# Reading the interface between a minibinder and a Vulcanisaeta GTPase

The target is a GTPase from an unclassified Vulcanisaeta, and the sequence here may be just one domain of it. The site combines a largely hydrophobic patch, formed by helical residues and a strand, with an adjoining loop rich in polar and basic side chains.

Target sequence: MSRVSQAEAWRRVRNVLEMSDLVLEVIDSRDPVETRNKRVEELLGKLGKPLIIVINKADLVPIDVLKEWKEYIGREYPTVFISAKNRLGTRKLIVSIKQHAPRLPVRVSVVGYPNVGKSTIINYLRVGTWLRQAQCLVGPSASRSSRLSSGSSS

Starting minibinder, 68 residues: MYSLEDDNLTYDQRAEVFNREFGISKEQIAEVADDDRGIKYLFERARKYVESGQSKEELKAYVELMIN

Modelled complex:
């Protein structure tokens, strides 16, 4: 049934995040409360890792609702709206990554619950002169042990 | 003169419609939708705004929110 304890799953997540230069937390604009992972956010704070909140699927939500989420979340973290599927706001995301990266080329980890659009964002981010790595990470509180994987190691 | 109802417009032609009809600058369009897929989607969204009776200022505010 369970092959990995909860403590081991969190240790693996911590190790991946420690090797990251910057983290993107992708949340769904239709349900930002349920798609935020406060425990990952707290861990990143303890590790001193820059965090950008990416509110994806912004094309599906009325502007007044988006404004409220930007005001609420933006007080804590840099926040970017995108629709990765429809190529809206993706340029602003790259600019924000470069602005908050402690160094270039940057190693980016992308975290978020299933179905928030992490893979679409990863596919948009292209390795090159400014981006060393982009990898996808599933949060421990939302994952079964068989779905949790350690990211890359340097 | 190009309009929101025209099909098969180029990126630049669509940007001209946004500027003329919605008061959205070409620079703002480039920031929110810098390729054909993005501007085509925004064009379709603009059509829905007009069809539903929403104001052109609401679309402009949406673009501003996305780029700020």
């Amino acid at each position: 049934m369970s092959r990995v304890s909860q403590a081991e799953a969190w240790r693996r997540v911590r190790n991946v995040l420690e090797m990251s230069d910057l983290v993107l937390e992708v949340i769904d604009s239709r349900d930002p409360v349920e798609t935020r992972n406060k425990r990952v956010e707290e861990l990143l704070g303890k590790l001193g890792k820059p965090l950008i909140i990416v509110i994806n699927k912004a094309d599906l939500v009325p502007i007044d609702v988006l404004k409220e989420w930007k005001e609420y979340i933006g007080r804590e973290y840099p926040t970017v709206f995108i629709s990765a599927k429809n190529r809206l706001g993706t340029r602003k995301l790259i600019v924000s990554i470069k602005q908050h990266a402690p160094r270039l080329p940057v190693r980016v980890s992308v975290v978020g619950y299933p179905n928030v659009g992490k893979s679409t964002i990863i596919n948009y981010l292209r390795v090159g002169t400014w981006l060393r790595q982009a990898q996808c990470l599933v949060g421990p509180s939302a994952s079964r042990s068989s779905r949790l994987s350690s990211g890359s190691s340097s | 003169m190009y309009s929101l109802e025209d099909d098969n417009l180029t990126y630049d032609q669509r940007a001209e419609v946004f500027n003329r009809e919605f008061g959205i600058s070409k620079e703002q369009i480039a920031e929110v939708a810098d390729d054909d897929r993005g501007i085509k989607y925004l064009f379709e969204r603009a059509r829905k705004y007009v069809e539903s009776g929403q104001s052109k200022e609401e679309l402009k505010a949406y673009v501003e929110l996305m780029i700020n």

All the structures and effects on binding described here come from computation, not experiment.

At the start, binder helix 4 sets Leu65 and Met66 against the patch around target Ile63, Leu66 and Phe81. Helix 3 reaches target Asp59 through Tyr41 and Arg45, while binder Val32, Asp35 and Arg37 meet the target's Lys85–Gly89 loop. Each design is made from, and compared with, the best one so far, called the reference.

## Helix 4 and the loop after helix 2

E58K gives a poorer predicted binder than the start. Binder residue 58, on helix 4, only grazes target Ile63 as either glutamate or lysine. The edit reverses a charge, but the contacts don't explain the result.

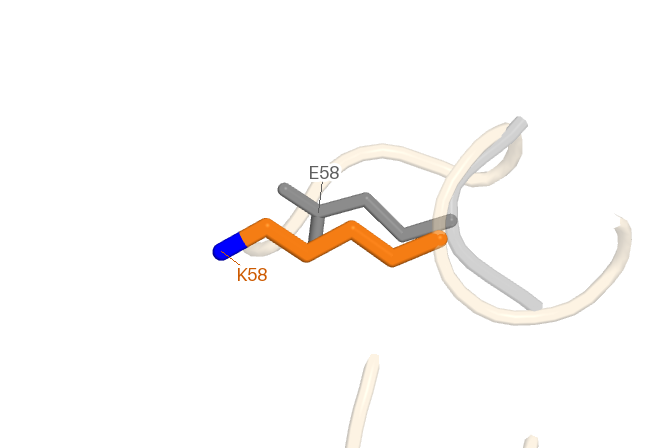
E58K, with the old side chain gray and the new one orange; target residues, blue in close-ups, are too distant to appear here. These views use one predicted model apiece and draw its polar contacts as dashes; the text counts only contacts that most of the models share.

With Y62E, predicted affinity falls sharply. Binder Tyr62 lightly brushes target Ala58, Asp59, Ile63, Leu66 and Leu88, and the glutamate design has no reliable bound arrangement. A carboxylate probably suits neither the hydrophobic neighbors nor the negative charge of Asp59. Even a position with light contacts can be sensitive.

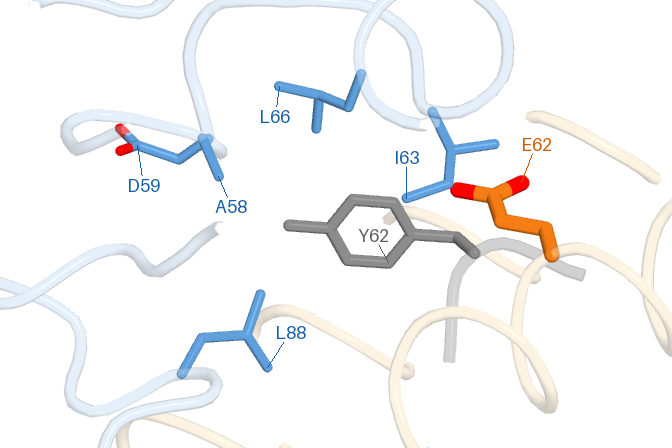
Y62E among target Ala58, Asp59, Ile63, Leu66 and Leu88.

V32M/D35Y/R45W/A61F is expected to reduce affinity. Each larger side chain finds a partner: Met32 meets target Leu88, Tyr35 target Arg87 and Tyr124, Trp45 target Asp59, and Phe61 target Ile63. However, binder Asp35's salt bridge to Arg87 disappears, as does binder Arg45's hydrogen bond to the Asp59 backbone. The added packing may not repay those polar losses, though no single edit can be blamed.

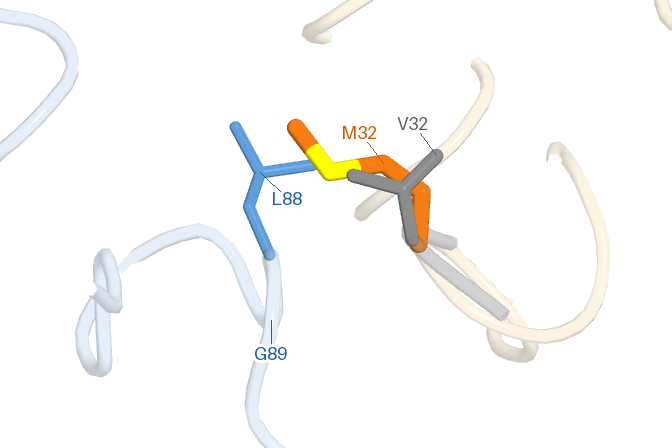
V32M beside target Leu88 and Gly89.

D34W is computed to be unfavorable. Asp34, in the binder loop after helix 2, hardly reaches target Arg91. Trp34 lies against target Arg87 and Tyr124 and makes a main-chain hydrogen bond with Arg87. Meanwhile, binder Arg37 loses target Asn86, and binder Arg45 loses its bond to target Asp59, suggesting that accommodating the indole disturbs helix 3.

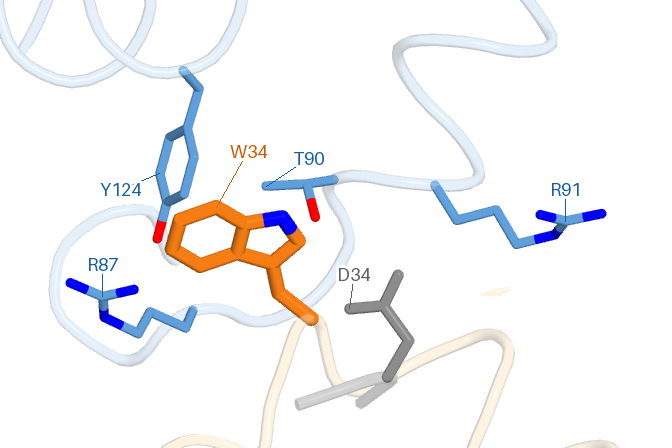
D34W with target Arg87, Thr90, Arg91 and Tyr124.

A30T/V32E/E58K/L65A is a far poorer predicted binder and cannot be placed on the target with confidence. In the reference, binder Ala30 and Glu58 are peripheral, Val32 bonds through its backbone to target Gly89, and Leu65 covers target Ile63, Leu66, Lys67 and Phe81. Cutting that leucine back to a methyl group is a plausible cause, although the other edits may contribute.

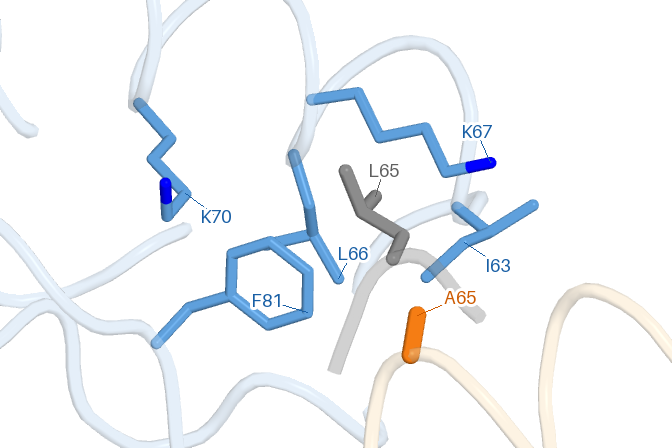
L65A facing target Ile63, Leu66, Lys67, Lys70 and Phe81.

L65W alone is predicted to diminish binding greatly. The leucine's packing between the target helix and Phe81 gives way to a complex with no dependable pose. Tryptophan is hydrophobic too, so its size and rigid shape are the likely trouble. The start remains the reference.

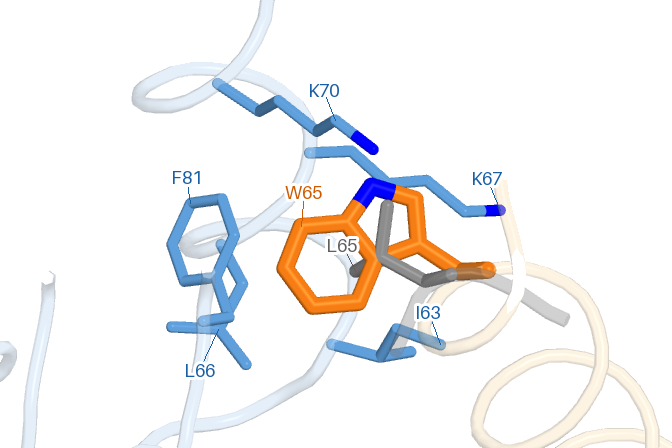
L65W against target Ile63, Leu66, Lys67, Lys70 and Phe81.

D34S is expected to enhance affinity, and this design becomes the reference. The aspartate's faint touch on target Arg91 goes, and serine makes no lasting contact of its own. Elsewhere, binder Tyr62 settles against target Asp59, while binder Arg37 and Met66 lose target Asn86 and Ala58, respectively. The contacts offer no clear explanation, though a small neutral residue may let the binder seat differently.

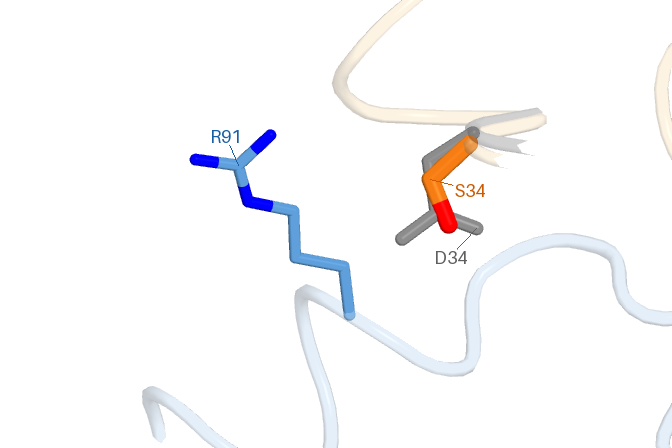
D34S near target Arg91.

## Helices 3 and 4 around target Asp59 and Leu88

Predicted affinity rises with E31Q/Y62F/L65I, and all three edits carry forward. Binder residue 31 still only skims target Arg91. Phe62 gives up tyrosine's hydrogen bond to the target Asp59 backbone and its packing with Ala58, but keeps Asp59 and Leu66 as neighbors and adds Leu88. Ile65 retains target Leu66, Lys67 and Phe81 and also reaches Ile63 and Lys70, while binder Met66 regains Ala58. Fuller coverage of the hydrophobic patch may explain the gain, but the credit belongs to the set.

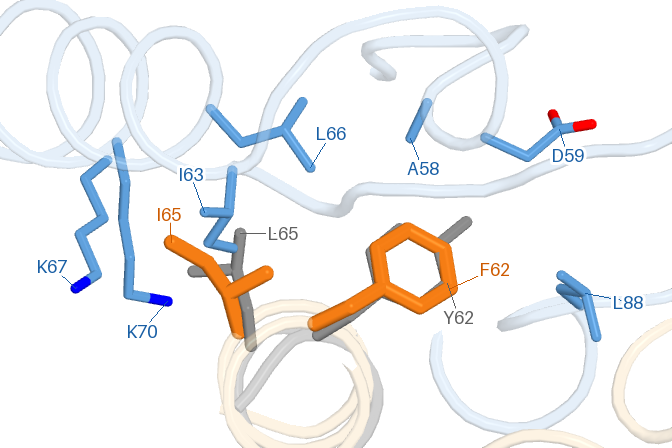
L65I and Y62F with target Ala58, Asp59, Ile63, Leu66, Lys67, Lys70 and Leu88.

Y41S/R45K/E58K/I65L is a better predicted binder and takes over as the reference. Binder Tyr41 hydrogen-bonds to target Asp59 and rests on Asn86 and Leu88, whereas the smaller Ser41 bonds to the Asn86 backbone. Binder Leu42 now reaches Leu88, perhaps using space the ring vacates, and Phe62 adds target Ala58. Lys45 preserves the bond to the Asp59 backbone, and Leu65 keeps isoleucine's partners. Lys58 only grazes target Ile63; since E58K alone is computed to be unfavorable in the starting design, it may simply be a passenger here.

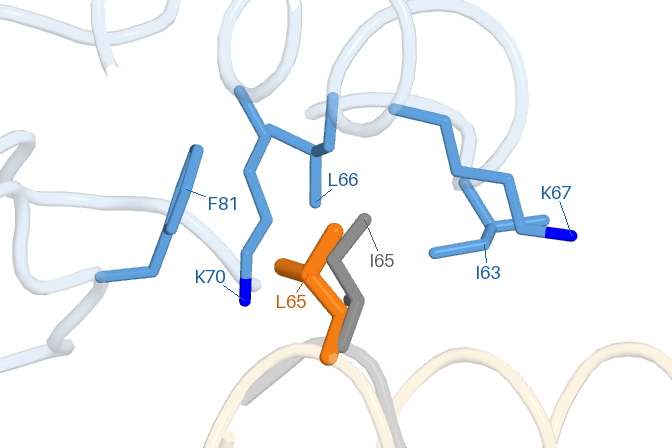
I65L beside target Ile63, Leu66, Lys67, Lys70 and Phe81.

L42S/A61I/F62W/N68L is computed to be strongly unfavorable, and no convincing complex emerges. The edits remove the leucine that covers target Leu88, enlarge binder residue 61 near target Ile63 and Lys67, widen the ring over target Leu66, and replace the terminal residue bonded to target Lys70. Lost packing and crowding could both be involved.

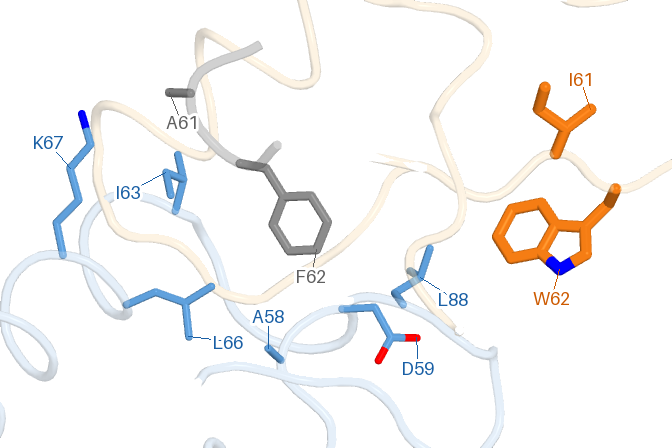
F62W and A61I, overlaid on the reference pose, with target Ala58, Asp59, Ile63, Leu66, Lys67 and Leu88.

For A33M/D35Q/S41Y, predicted affinity falls steeply and the binding geometry becomes uncertain. In the reference, binder Ala33 sits at the edge of target Arg87 and Leu88, Asp35 leans on Arg87, and Ser41 bonds to target Asn86. Earlier references accommodate Tyr41, so bulk at 33 or lost charge at 35 is a reasonable suspect, but neither is isolated.

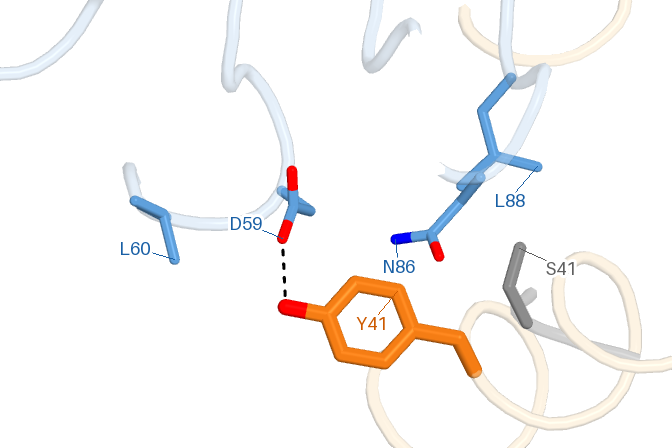
S41Y among target Asp59, Leu60, Asn86 and Leu88.

S41E/F62I/L65E/M66F is expected to reduce affinity severely, leaving no trustworthy pose. It replaces binder Phe62, Leu65 and Met66, which together cover the hydrophobic patch, along with the serine that bonds to target Asn86. Burying Glu65 against target Leu66 and Phe81 is probably costly, and the altered shapes at 62 and 66 may add to that cost.

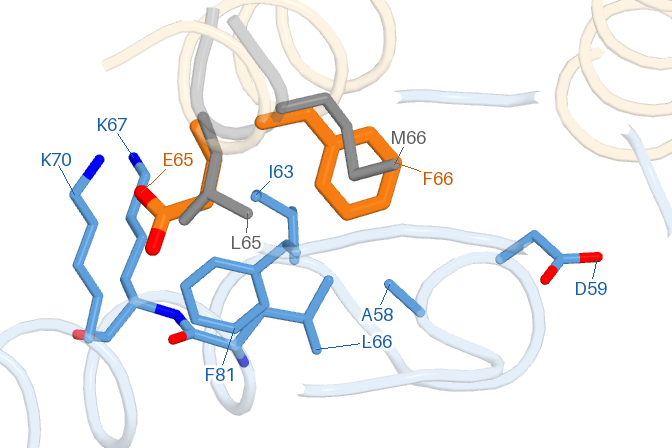
M66F and L65E, overlaid on the reference pose, with target Ala58, Asp59, Ile63, Leu66, Lys67, Lys70 and Phe81.

## The rim of the interface and the neighboring packing

N68P makes a much poorer predicted binder. The backbone of Asn68, the binder's C-terminal residue, hydrogen-bonds to target Lys70. Pro68 scarcely reaches that lysine, and binder Leu65 also loses target Lys67. Proline restricts the backbone, so it probably turns the end of the chain away from the geometry the bond needs.

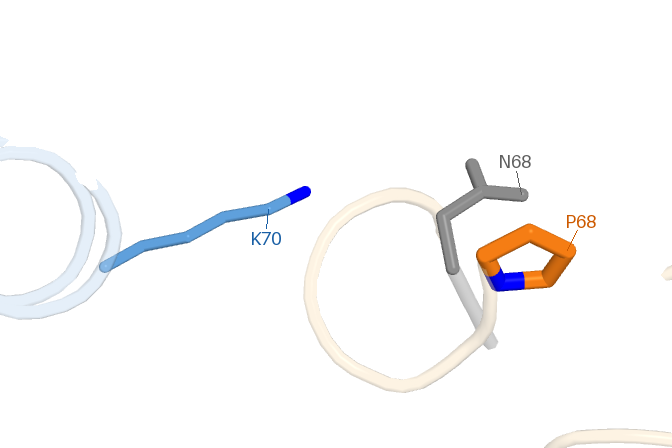
N68P next to target Lys70.

A33E is predicted to diminish binding markedly. Where binder Ala33 only brushes target Arg87 and Leu88, glutamate lies along Arg87 and hydrogen-bonds to target Thr90 and Tyr124, and binder Val32 gains Leu88. Yet binder Arg37 loses its bond to the target Lys85 backbone, and Leu65 loses target Lys67. The longer side chain may shift the binder, and the new bonds may not repay stripping water from a carboxylate.

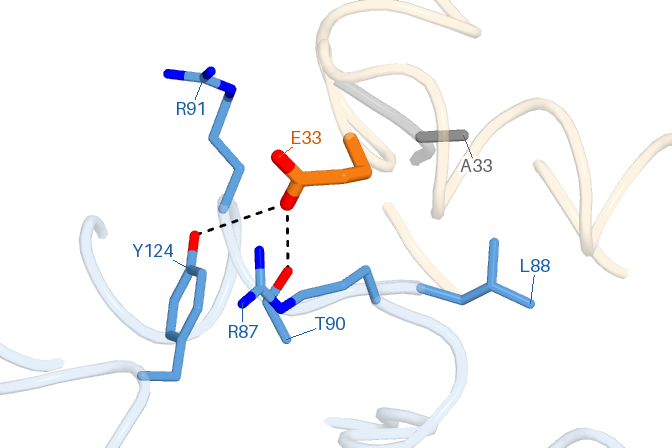
A33E with target Arg87, Leu88, Thr90, Arg91 and Tyr124.

A30V/K45P/A61G is computed to be highly unfavorable. Binder residues 30 and 61 stay marginal, but Pro45 loses lysine's bond to the target Asp59 backbone. Binder Phe62 also parts from target Leu88, and Leu65 from target Ile63. Proline and glycine both tend to destabilize helices, so the damage may extend to helices 3 and 4 themselves.

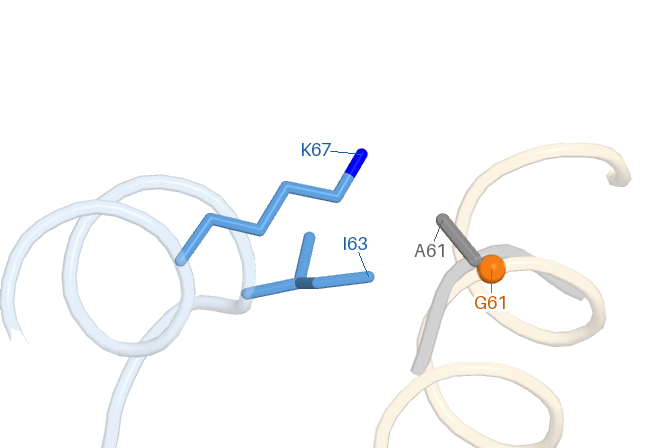
A61G near target Ile63 and Lys67.

Predicted affinity falls with S34D/S41Y/K58E/A61E. Binder Asp34 forms hydrogen bonds with target Arg87, Thr90 and Arg91, where serine has no steady partner, and Tyr41 trades the bond to target Asn86 for one to Asp59. Glu58 and Glu61 press more closely on target Ile63, and Glu61 forms a salt bridge with target Lys67. Against that, Glu61 sits near the like-charged target Asp64, binder Leu65 loses Lys67, and Met66 loses target Ala58. Repulsion and looser central packing may outweigh the polar gains.

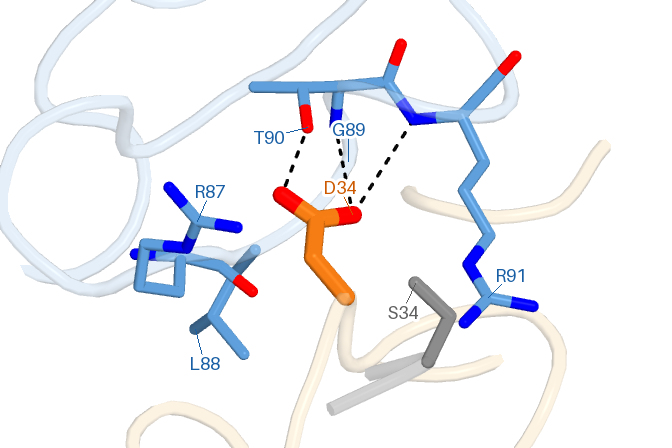
S34D beside target Arg87, Leu88, Gly89, Thr90 and Arg91.

V32I/K48E/M66L is a poorer predicted binder. Binder Ile32 keeps the backbone bond to target Gly89 and adds packing with Leu88, while residue 48 makes no stable contact in either form. Binder Leu66 retains target Phe81 and Leu88 and gains Gly89, but lacks methionine's reach to Ala58 and Ile82. Binder Leu65 again loses target Lys67. Flexible, unbranched methionine may fit better, although the edits are not tested separately.

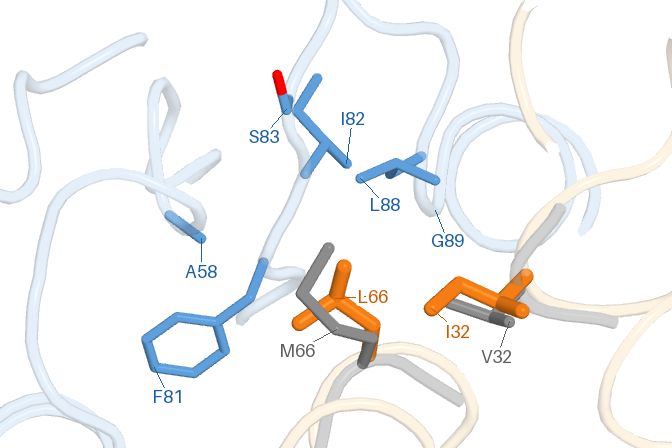
M66L and V32I with target Ala58, Phe81, Ile82, Ser83, Leu88 and Gly89.

## The interface as a whole

The best design overall is the one produced by Y41S/R45K/E58K/I65L. Relative to the start it carries E31Q/D34S/Y41S/R45K/E58K/Y62F, with position 65 back at leucine. It is a far better predicted binder than the start, and its interface is modelled with confidence.

Final sequence: MYSLEDDNLTYDQRAEVFNREFGISKEQIAQVASDDRGIKSLFEKARKYVESGQSKEKLKAFVELMIN

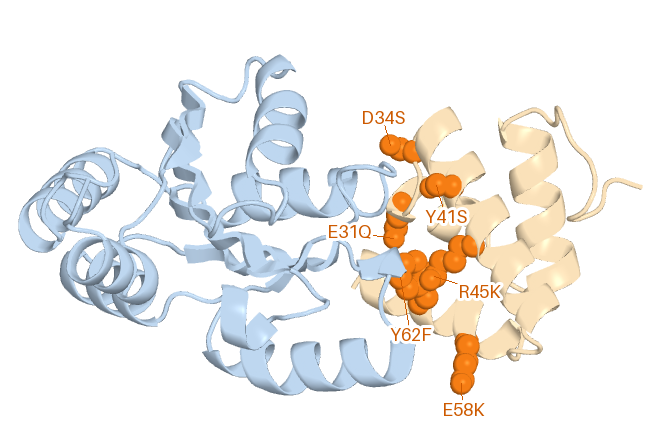
The whole final complex, with the target pale blue, the binder pale orange and side chains that differ from the start as orange spheres.

The predictions favor a well-fitted hydrophobic center on binder helix 4. That means phenylalanine at 62 over target Leu66 and Leu88, with tyrosine tolerated; leucine or isoleucine at 65 against target Ile63 and Phe81; and probably methionine at 66, reaching target Ile82. Glutamate at 62 or tryptophan at 65 is enough by itself to cause a large predicted loss.

Around that center, they favor hydrogen bonds to the target backbone: binder Val32 to Gly89, Arg37 to Lys85, Ser41 to Asn86, and lysine or arginine at 45 to Asp59. Binder Leu42 on target Leu88 and Asp35 beside target Arg87 complete the arrangement, although the support for these residues comes from contacts and combined edits. Single edits point more directly to alanine over glutamate at 33, small neutral serine at 34, and a residue 68 whose backbone can reach target Lys70.

The predictions argue against charge in the hydrophobic center, proline in helix 3 or at the C-terminus, and bulky or acidic residues at binder positions 33 and 34. On this target, they favor preserving the central packing and backbone bonds over adding contacts at the rim.